An arginine sat at the centre of the site on O-acetyl-ADP-ribose deacetylase (Regulator of RNase III), where the target's helices met a stretch of loops. The structures and binding effects described here were predicted by computation, and none was measured at the bench.

Target sequence: MEIEVVQADITSVEVDVVVTAANSPLIGGGGVDGAVHRVAGPELLKALRPLAPCPVGGAVITPAFRFPPPVRHVVHAVGPRYGVDEPAAELLAGAYRASLALADQVGAESIAFPSLSTGAFQYPRMQACDVSVRALRSATTTVRRCLLVALDLKTARFWERALAR

Starting minibinder: MAEELLAMLSVLFEMVQDQMDVANPEEYAELVPLLRAVVQLNYGVQDHKHEPDFDGQAYYEKIVAVKAEVEAKIAKIRGR

Predicted starting complex, target first:
Amino acid sequence: MEIEVVQADITSVEVDVVVTAANSPLIGGGGVDGAVHRVAGPELLKALRPLAPCPVGGAVITPAFRFPPPVRHVVHAVGPRYGVDEPAAELLAGAYRASLALADQVGAESIAFPSLSTGAFQYPRMQACDVSVRALRSATTTVRRCLLVALDLKTARFWERALAR
Amino acid sequence: MAEELLAMLSVLFEMVQDQMDVANPEEYAELVPLLRAVVQLNYGVQDHKHEPDFDGQAYYEKIVAVKAEVEAKIAKIRGR
Repeated sequence: MEIEVVQADITSVEVDVVVTAANSPLIGGGGVDGAVHRVAGPELLKALRPLAPCPVGGAVITPAFRFPPPVRHVVHAVGPRYGVDEPAAELLAGAYRASLALADQVGAESIAFPSLSTGAFQYPRMQACDVSVRALRSATTTVRRCLLVALDLKTARFWERALAR
Repeated sequence: MAEELLAMLSVLFEMVQDQMDVANPEEYAELVPLLRAVVQLNYGVQDHKHEPDFDGQAYYEKIVAVKAEVEAKIAKIRGR
């Protein structure tokens, strides 16, 4: 699987599966998840209701609804809340792996990830980037192309540093 | 009151993270407990701010104490 870092709006990238940074109740929120819900439209929340709650370290999958092609599915990944959900690094890695497993189940060739847990869940950005790259490199997957989509330059640089190791 | 406390905590969170971004491994390890303390106070305010007995002054005093620890730690790291 090829892993590439981009600084972009995750709702505008051209991949088969977009991953959003979800909460365990799957009710939406701000940040990446808010943007994903706005693009997908109101059917997303309706589809999520029977899937709730999603355990920390896990993920669920829905159709992409109003996302433009090529996006066909949204994966709703739940990372840990730093200082609350333990063991945090294992739970974060689990959210990345669960997302890849769901992408495999729908035959996706490409996936885009935000930085899970580094927004409202306050995971330190350098450590989160290291955990994500280790989890993605160790995964057995049929996904061929993985985008790590950074909102800011610091996150992009920490991901590039992690990939260089 | 809760909004002001959360604003203070947001500033502290960014101060500690900014230092962690440039820290060597030993300095990073020294900053982790301070980041955890800031995060725990943030969750405490978020979880309790709507309760009728919310003690904003007690949270304020804890935040000021952690702020002093953060500032002292960062000053020591920068003075090395």

The binder's first helix faced that arginine, Arg125, along with Gln122, Pro124, Lys154 and Phe158. Its second helix lay mainly against the loops around Tyr82 and Phe121. Below, residues numbered up to 80 are the binder's and higher ones the target's. Each mutant was compared with the parent sequence, the best design at that point.

## Mutant 1: D21G

After D21G, the predicted affinity was lower. Asp21 had formed salt bridges with the target's Arg125 and Lys154 and rested against Phe158. Glycine offered no side chain to this basic patch, and no reliable binding pose emerged.

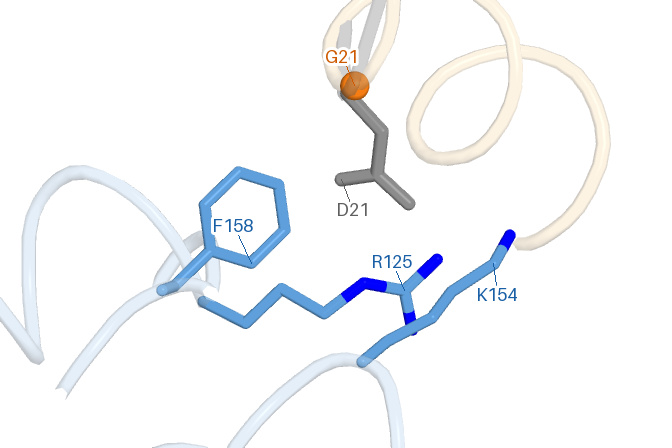
D21G laid onto the parent's pose, with the old side chain gray, the new residue orange and target Arg125, Lys154 and Phe158 blue. Here and below, any dashes link polar atoms that lie close in one sampled model; only those that persist from model to model count as bonds in the text.

## Mutant 2: D21Y

The D21Y mutant was predicted to associate less readily than the parent sequence. Its placement was uncertain. A ring might have suited the target's Phe158, but apparently could not replace the negative charge.

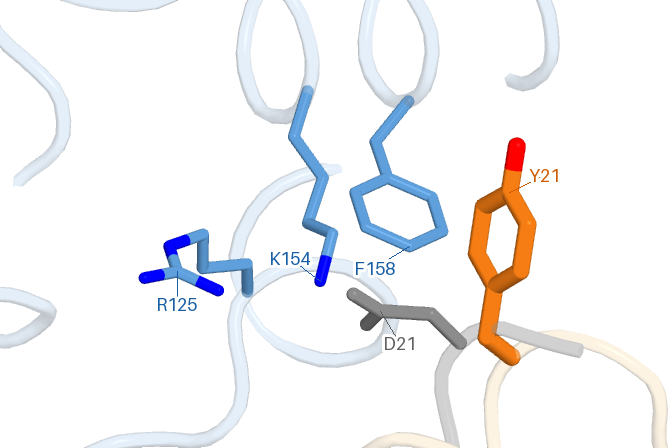
D21Y beside target Arg125, Lys154 and Phe158.

## Mutant 3: Y43V

Y43V left the binder holding less tightly in the prediction. Tyr43 had hydrogen-bonded to the target backbone at Tyr82 and Phe121 and leaned on Val84. The mutant had no dependable pose, perhaps because valine was too short to reach these loops.

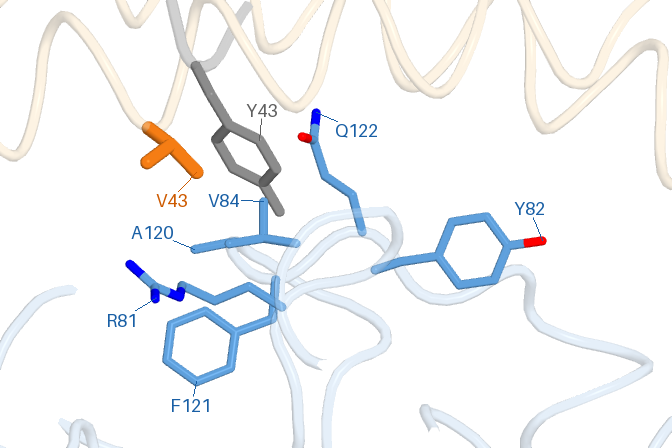
Y43V among target Arg81, Tyr82, Val84, Ala120, Phe121 and Gln122.

## Mutant 4: Q17L

Q17L was computed to give a worse binder. Gln17 had lain against the target's Arg125 and hydrogen-bonded to its backbone. A leucine side chain cannot make that bond, which may explain why the complex was poorly defined.

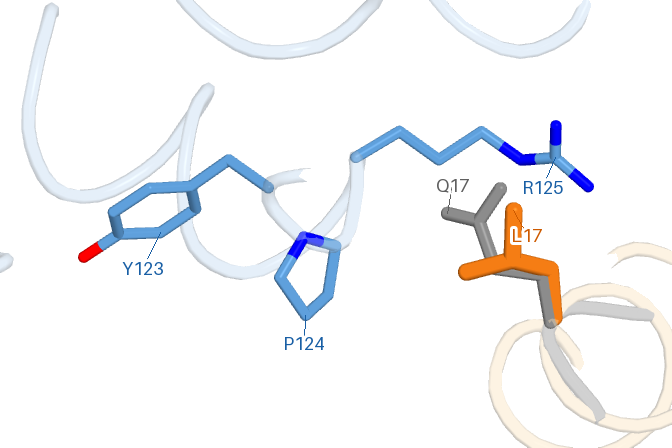
Q17L laid onto the parent's pose, with target Tyr123, Pro124 and Arg125.

## Mutant 5: M20Q

After M20Q, the modelled affinity fell. Met20 had packed against the target's Pro124, and polar glutamine was presumably a poorer partner for that nonpolar ring. The mutant could not be placed with confidence.

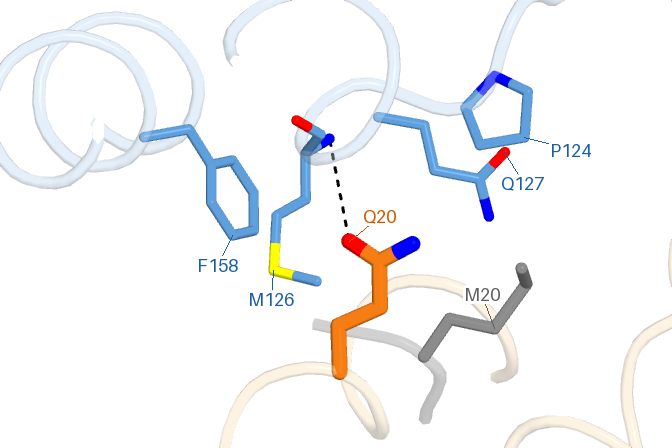
M20Q near target Pro124, Met126, Gln127 and Phe158.

## Mutant 6: D21Q

The D21Q mutant was expected to associate less readily. Its pose was unresolved, but the result suggested that a longer, neutral amide could not stand in for aspartate beside the target's Arg125 and Lys154.

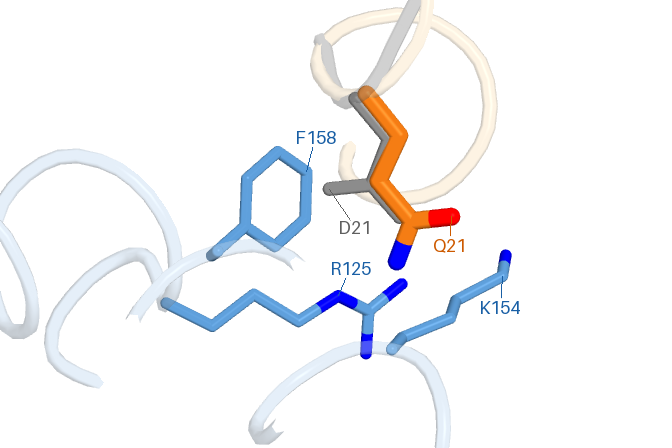
D21Q laid onto the parent's pose, with target Arg125, Lys154 and Phe158.

## Mutant 7: Y43F

Y43F made predicted binding far tighter, and this mutant became the parent sequence. Phe43 gave up tyrosine's backbone hydrogen bonds, kept the contact with Val84 and added packing against the target's Arg81 and Phe121. Elsewhere, Asp47 gained a salt bridge to Arg81, Asn42 a hydrogen bond to Gln122, and Gln40 packing against Gly83. Asp18 lost its bridge to Arg125, and Arg36 its contact with Tyr82.

Taken with the valine result, this suggested that the pocket favored an aromatic ring without a hydroxyl, whose hydrogen bonds may not have repaid the cost of burying it.

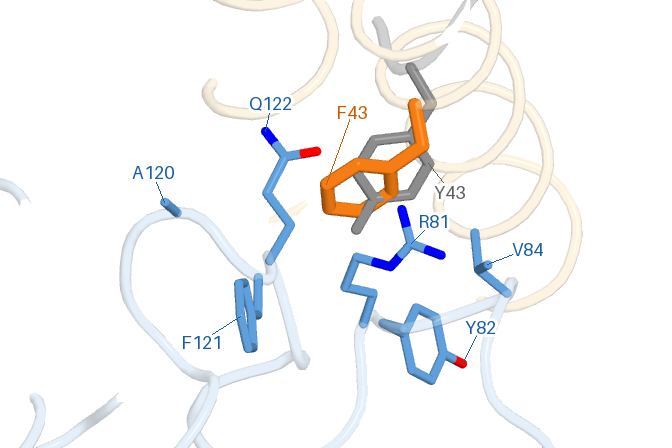
Y43F among target Arg81, Tyr82, Val84, Ala120, Phe121 and Gln122.

## Mutant 8: R36K

R36K gave a better predicted binder and was carried forward. Like arginine, Lys36 paired with the target's Glu86 and touched Gly83, but it also lay against Tyr82. Leu35 regained contact with Tyr82 and Asp18 its bridge to Arg125, while Val39 stopped packing against Tyr82 and Gln40 against Gly83. The slimmer cation may have fitted this loop more easily.

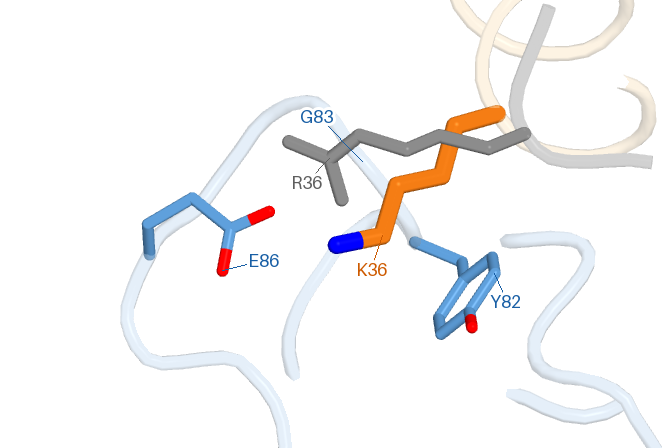
R36K beside target Tyr82, Gly83 and Glu86.

## Mutant 9: Q17L

After Q17L was repeated on the updated parent sequence, the computed affinity was far lower. Again no trustworthy pose emerged. The improved second helix apparently could not compensate for removing glutamine's bond to the target's Arg125 backbone.

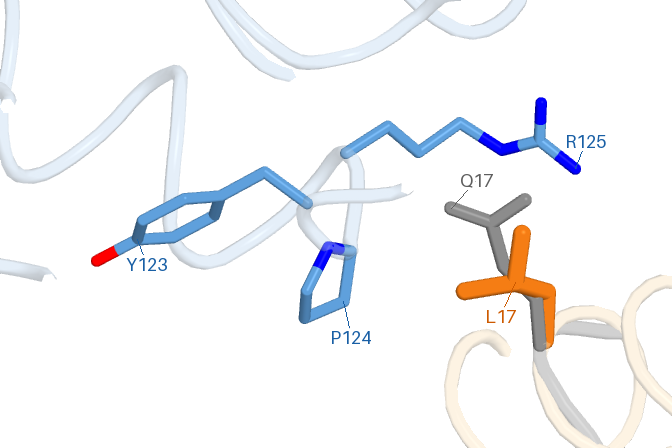
Q17L laid onto the parent's pose, near target Tyr123, Pro124 and Arg125.

## Mutant 10: V39L

The V39L mutant was predicted to associate far less readily. Val39 had sat against the target's Gln122. The larger leucine may have crowded the loops, though there was no reliable structure to confirm it.

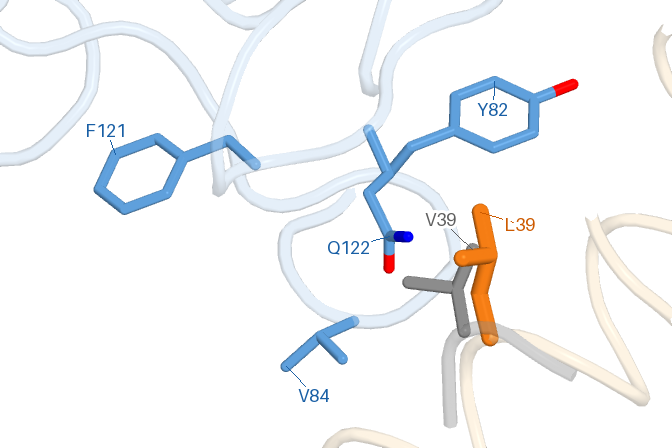
V39L with target Tyr82, Val84, Phe121 and Gln122.

## Mutant 11: V39N

V39N tightened modelled binding, and the swap joined the parent sequence. Asn39 still packed against the target's Gln122, but now hydrogen-bonded to its side chain and to the backbone of Tyr82 and Gln122. Phe43 picked up Ala120, while Asn42 lost its bond to Gln122. Since leucine is similarly shaped, the benefit probably came from the amide linking the target's loops.

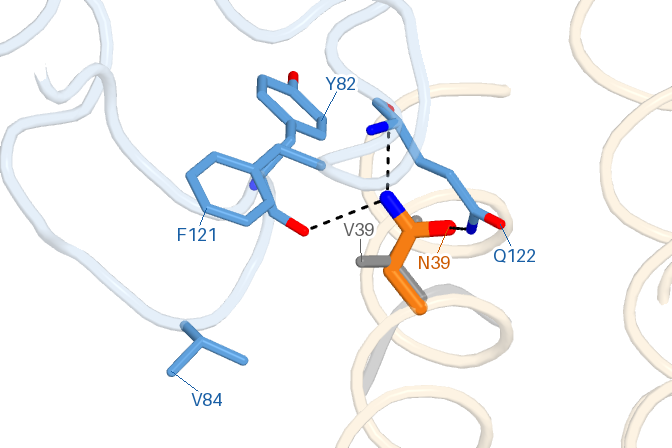
V39N with target Tyr82, Val84, Phe121 and Gln122.

## Mutant 12: D21S

D21S was predicted to make a worse binder. Ser21 lost aspartate's salt bridges and only grazed the target's Met126 and Phe158. Asp18 also parted from Arg125, Tyr28 from Met126, and Phe43 from Ala120. Every replacement tried at position 21 had removed the charge, making that the likeliest common cause.

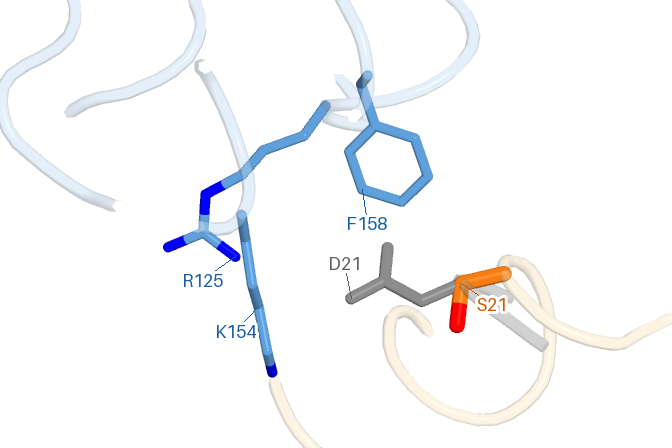
D21S beside target Arg125, Lys154 and Phe158.

## Mutant 13: F13L

After F13L, the expected affinity was much lower. Leu13 still met the target's Gln122, as phenylalanine had, but Gln17 left Arg125 to hydrogen-bond with Gln122, and Asn39 lost its bond to the Gln122 backbone. The ring may have kept these polar neighbours in register.

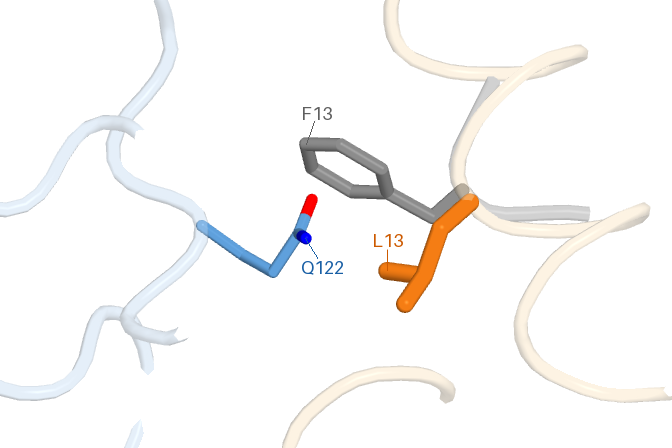
F13L against target Gln122.

## Mutant 14: D18I

The D18I mutant was predicted to associate about as readily as the parent sequence, which was retained. Asp18 had formed salt bridges with the target's Arg125 and Lys154, whereas Ile18 made no lasting contact. Asp21 probably satisfied that patch well enough alone.

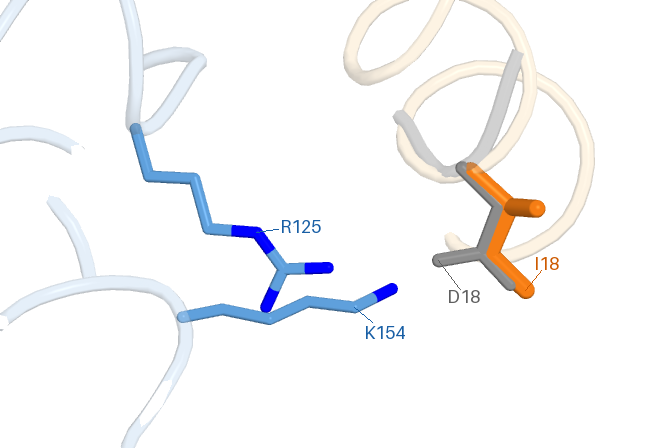
D18I near target Arg125 and Lys154.

## Mutant 15: Y28S

Y28S left modelled binding about as tight and was not kept. Tyr28 had rested on the target's Met126 and Gln127. Ser28 hydrogen-bonded to Gln127 instead, so either the trade was even or the position contributed little.

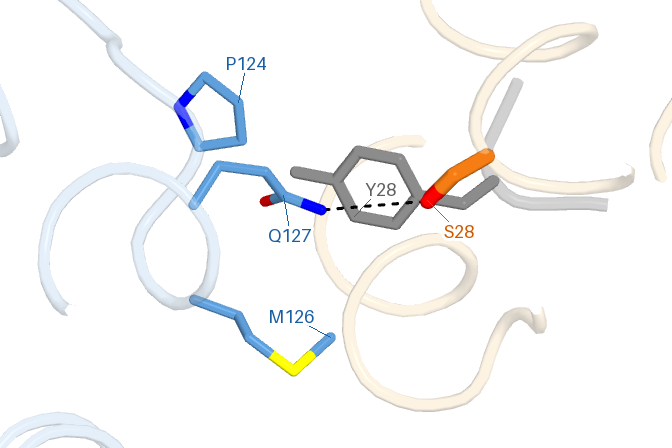
Y28S near target Pro124, Met126 and Gln127.

## Mutant 16: N42S

N42S was computed to be roughly neutral, and the parent sequence stayed. Asparagine and serine alike only brushed the target's Gln122. Phe43 lost its contact with Ala120 at no evident cost.

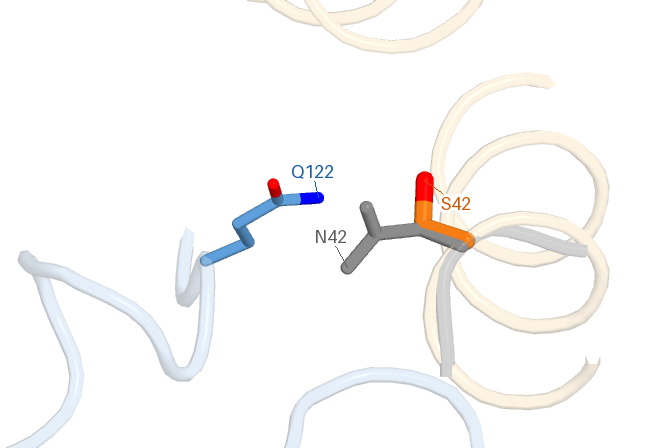
N42S beside target Gln122.

## Mutant 17: D18T

After D18T, the predicted affinity was about the same, and the swap was not adopted. Thr18 had no stable partner on the target, again suggesting that the bridges from Asp18 to Arg125 and Lys154 were dispensable.

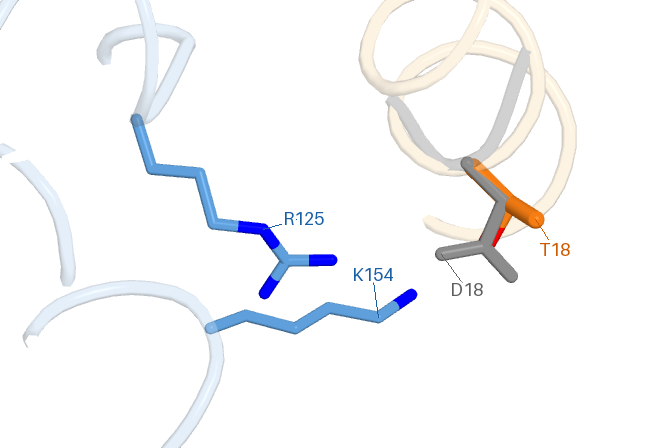
D18T near target Arg125 and Lys154.

## What the predictions favored

The best design carried Y43F, R36K and V39N. It was predicted to bind far better than the start, with a confidently modelled interface.

Final sequence: MAEELLAMLSVLFEMVQDQMDVANPEEYAELVPLLKAVNQLNFGVQDHKHEPDFDGQAYYEKIVAVKAEVEAKIAKIRGR

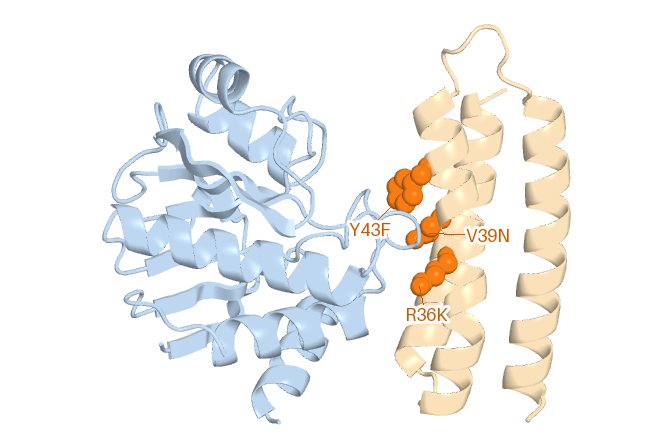
The final complex, with the target pale blue, the binder pale orange and the side chains changed by R36K, V39N and Y43F as orange spheres.

On the binder's first helix, the predictions favored aspartate at 21 for the target's Arg125 and Lys154, glutamine at 17 for the Arg125 backbone, an aromatic ring at 13 against Gln122, and nonpolar methionine at 20 over Pro124. On the second, they favored phenylalanine at 43 between the target's loops, a small amide at 39 for the Tyr82 and Gln122 backbones, and lysine at 36 beside Glu86 and Tyr82. Binder positions 18, 28 and 42 tolerated the individual swaps tried.

The changes to avoid were a neutral residue at 21, leucine at 13, 17 or 39, glutamine at 20, and either valine or a hydroxyl-bearing ring at 43.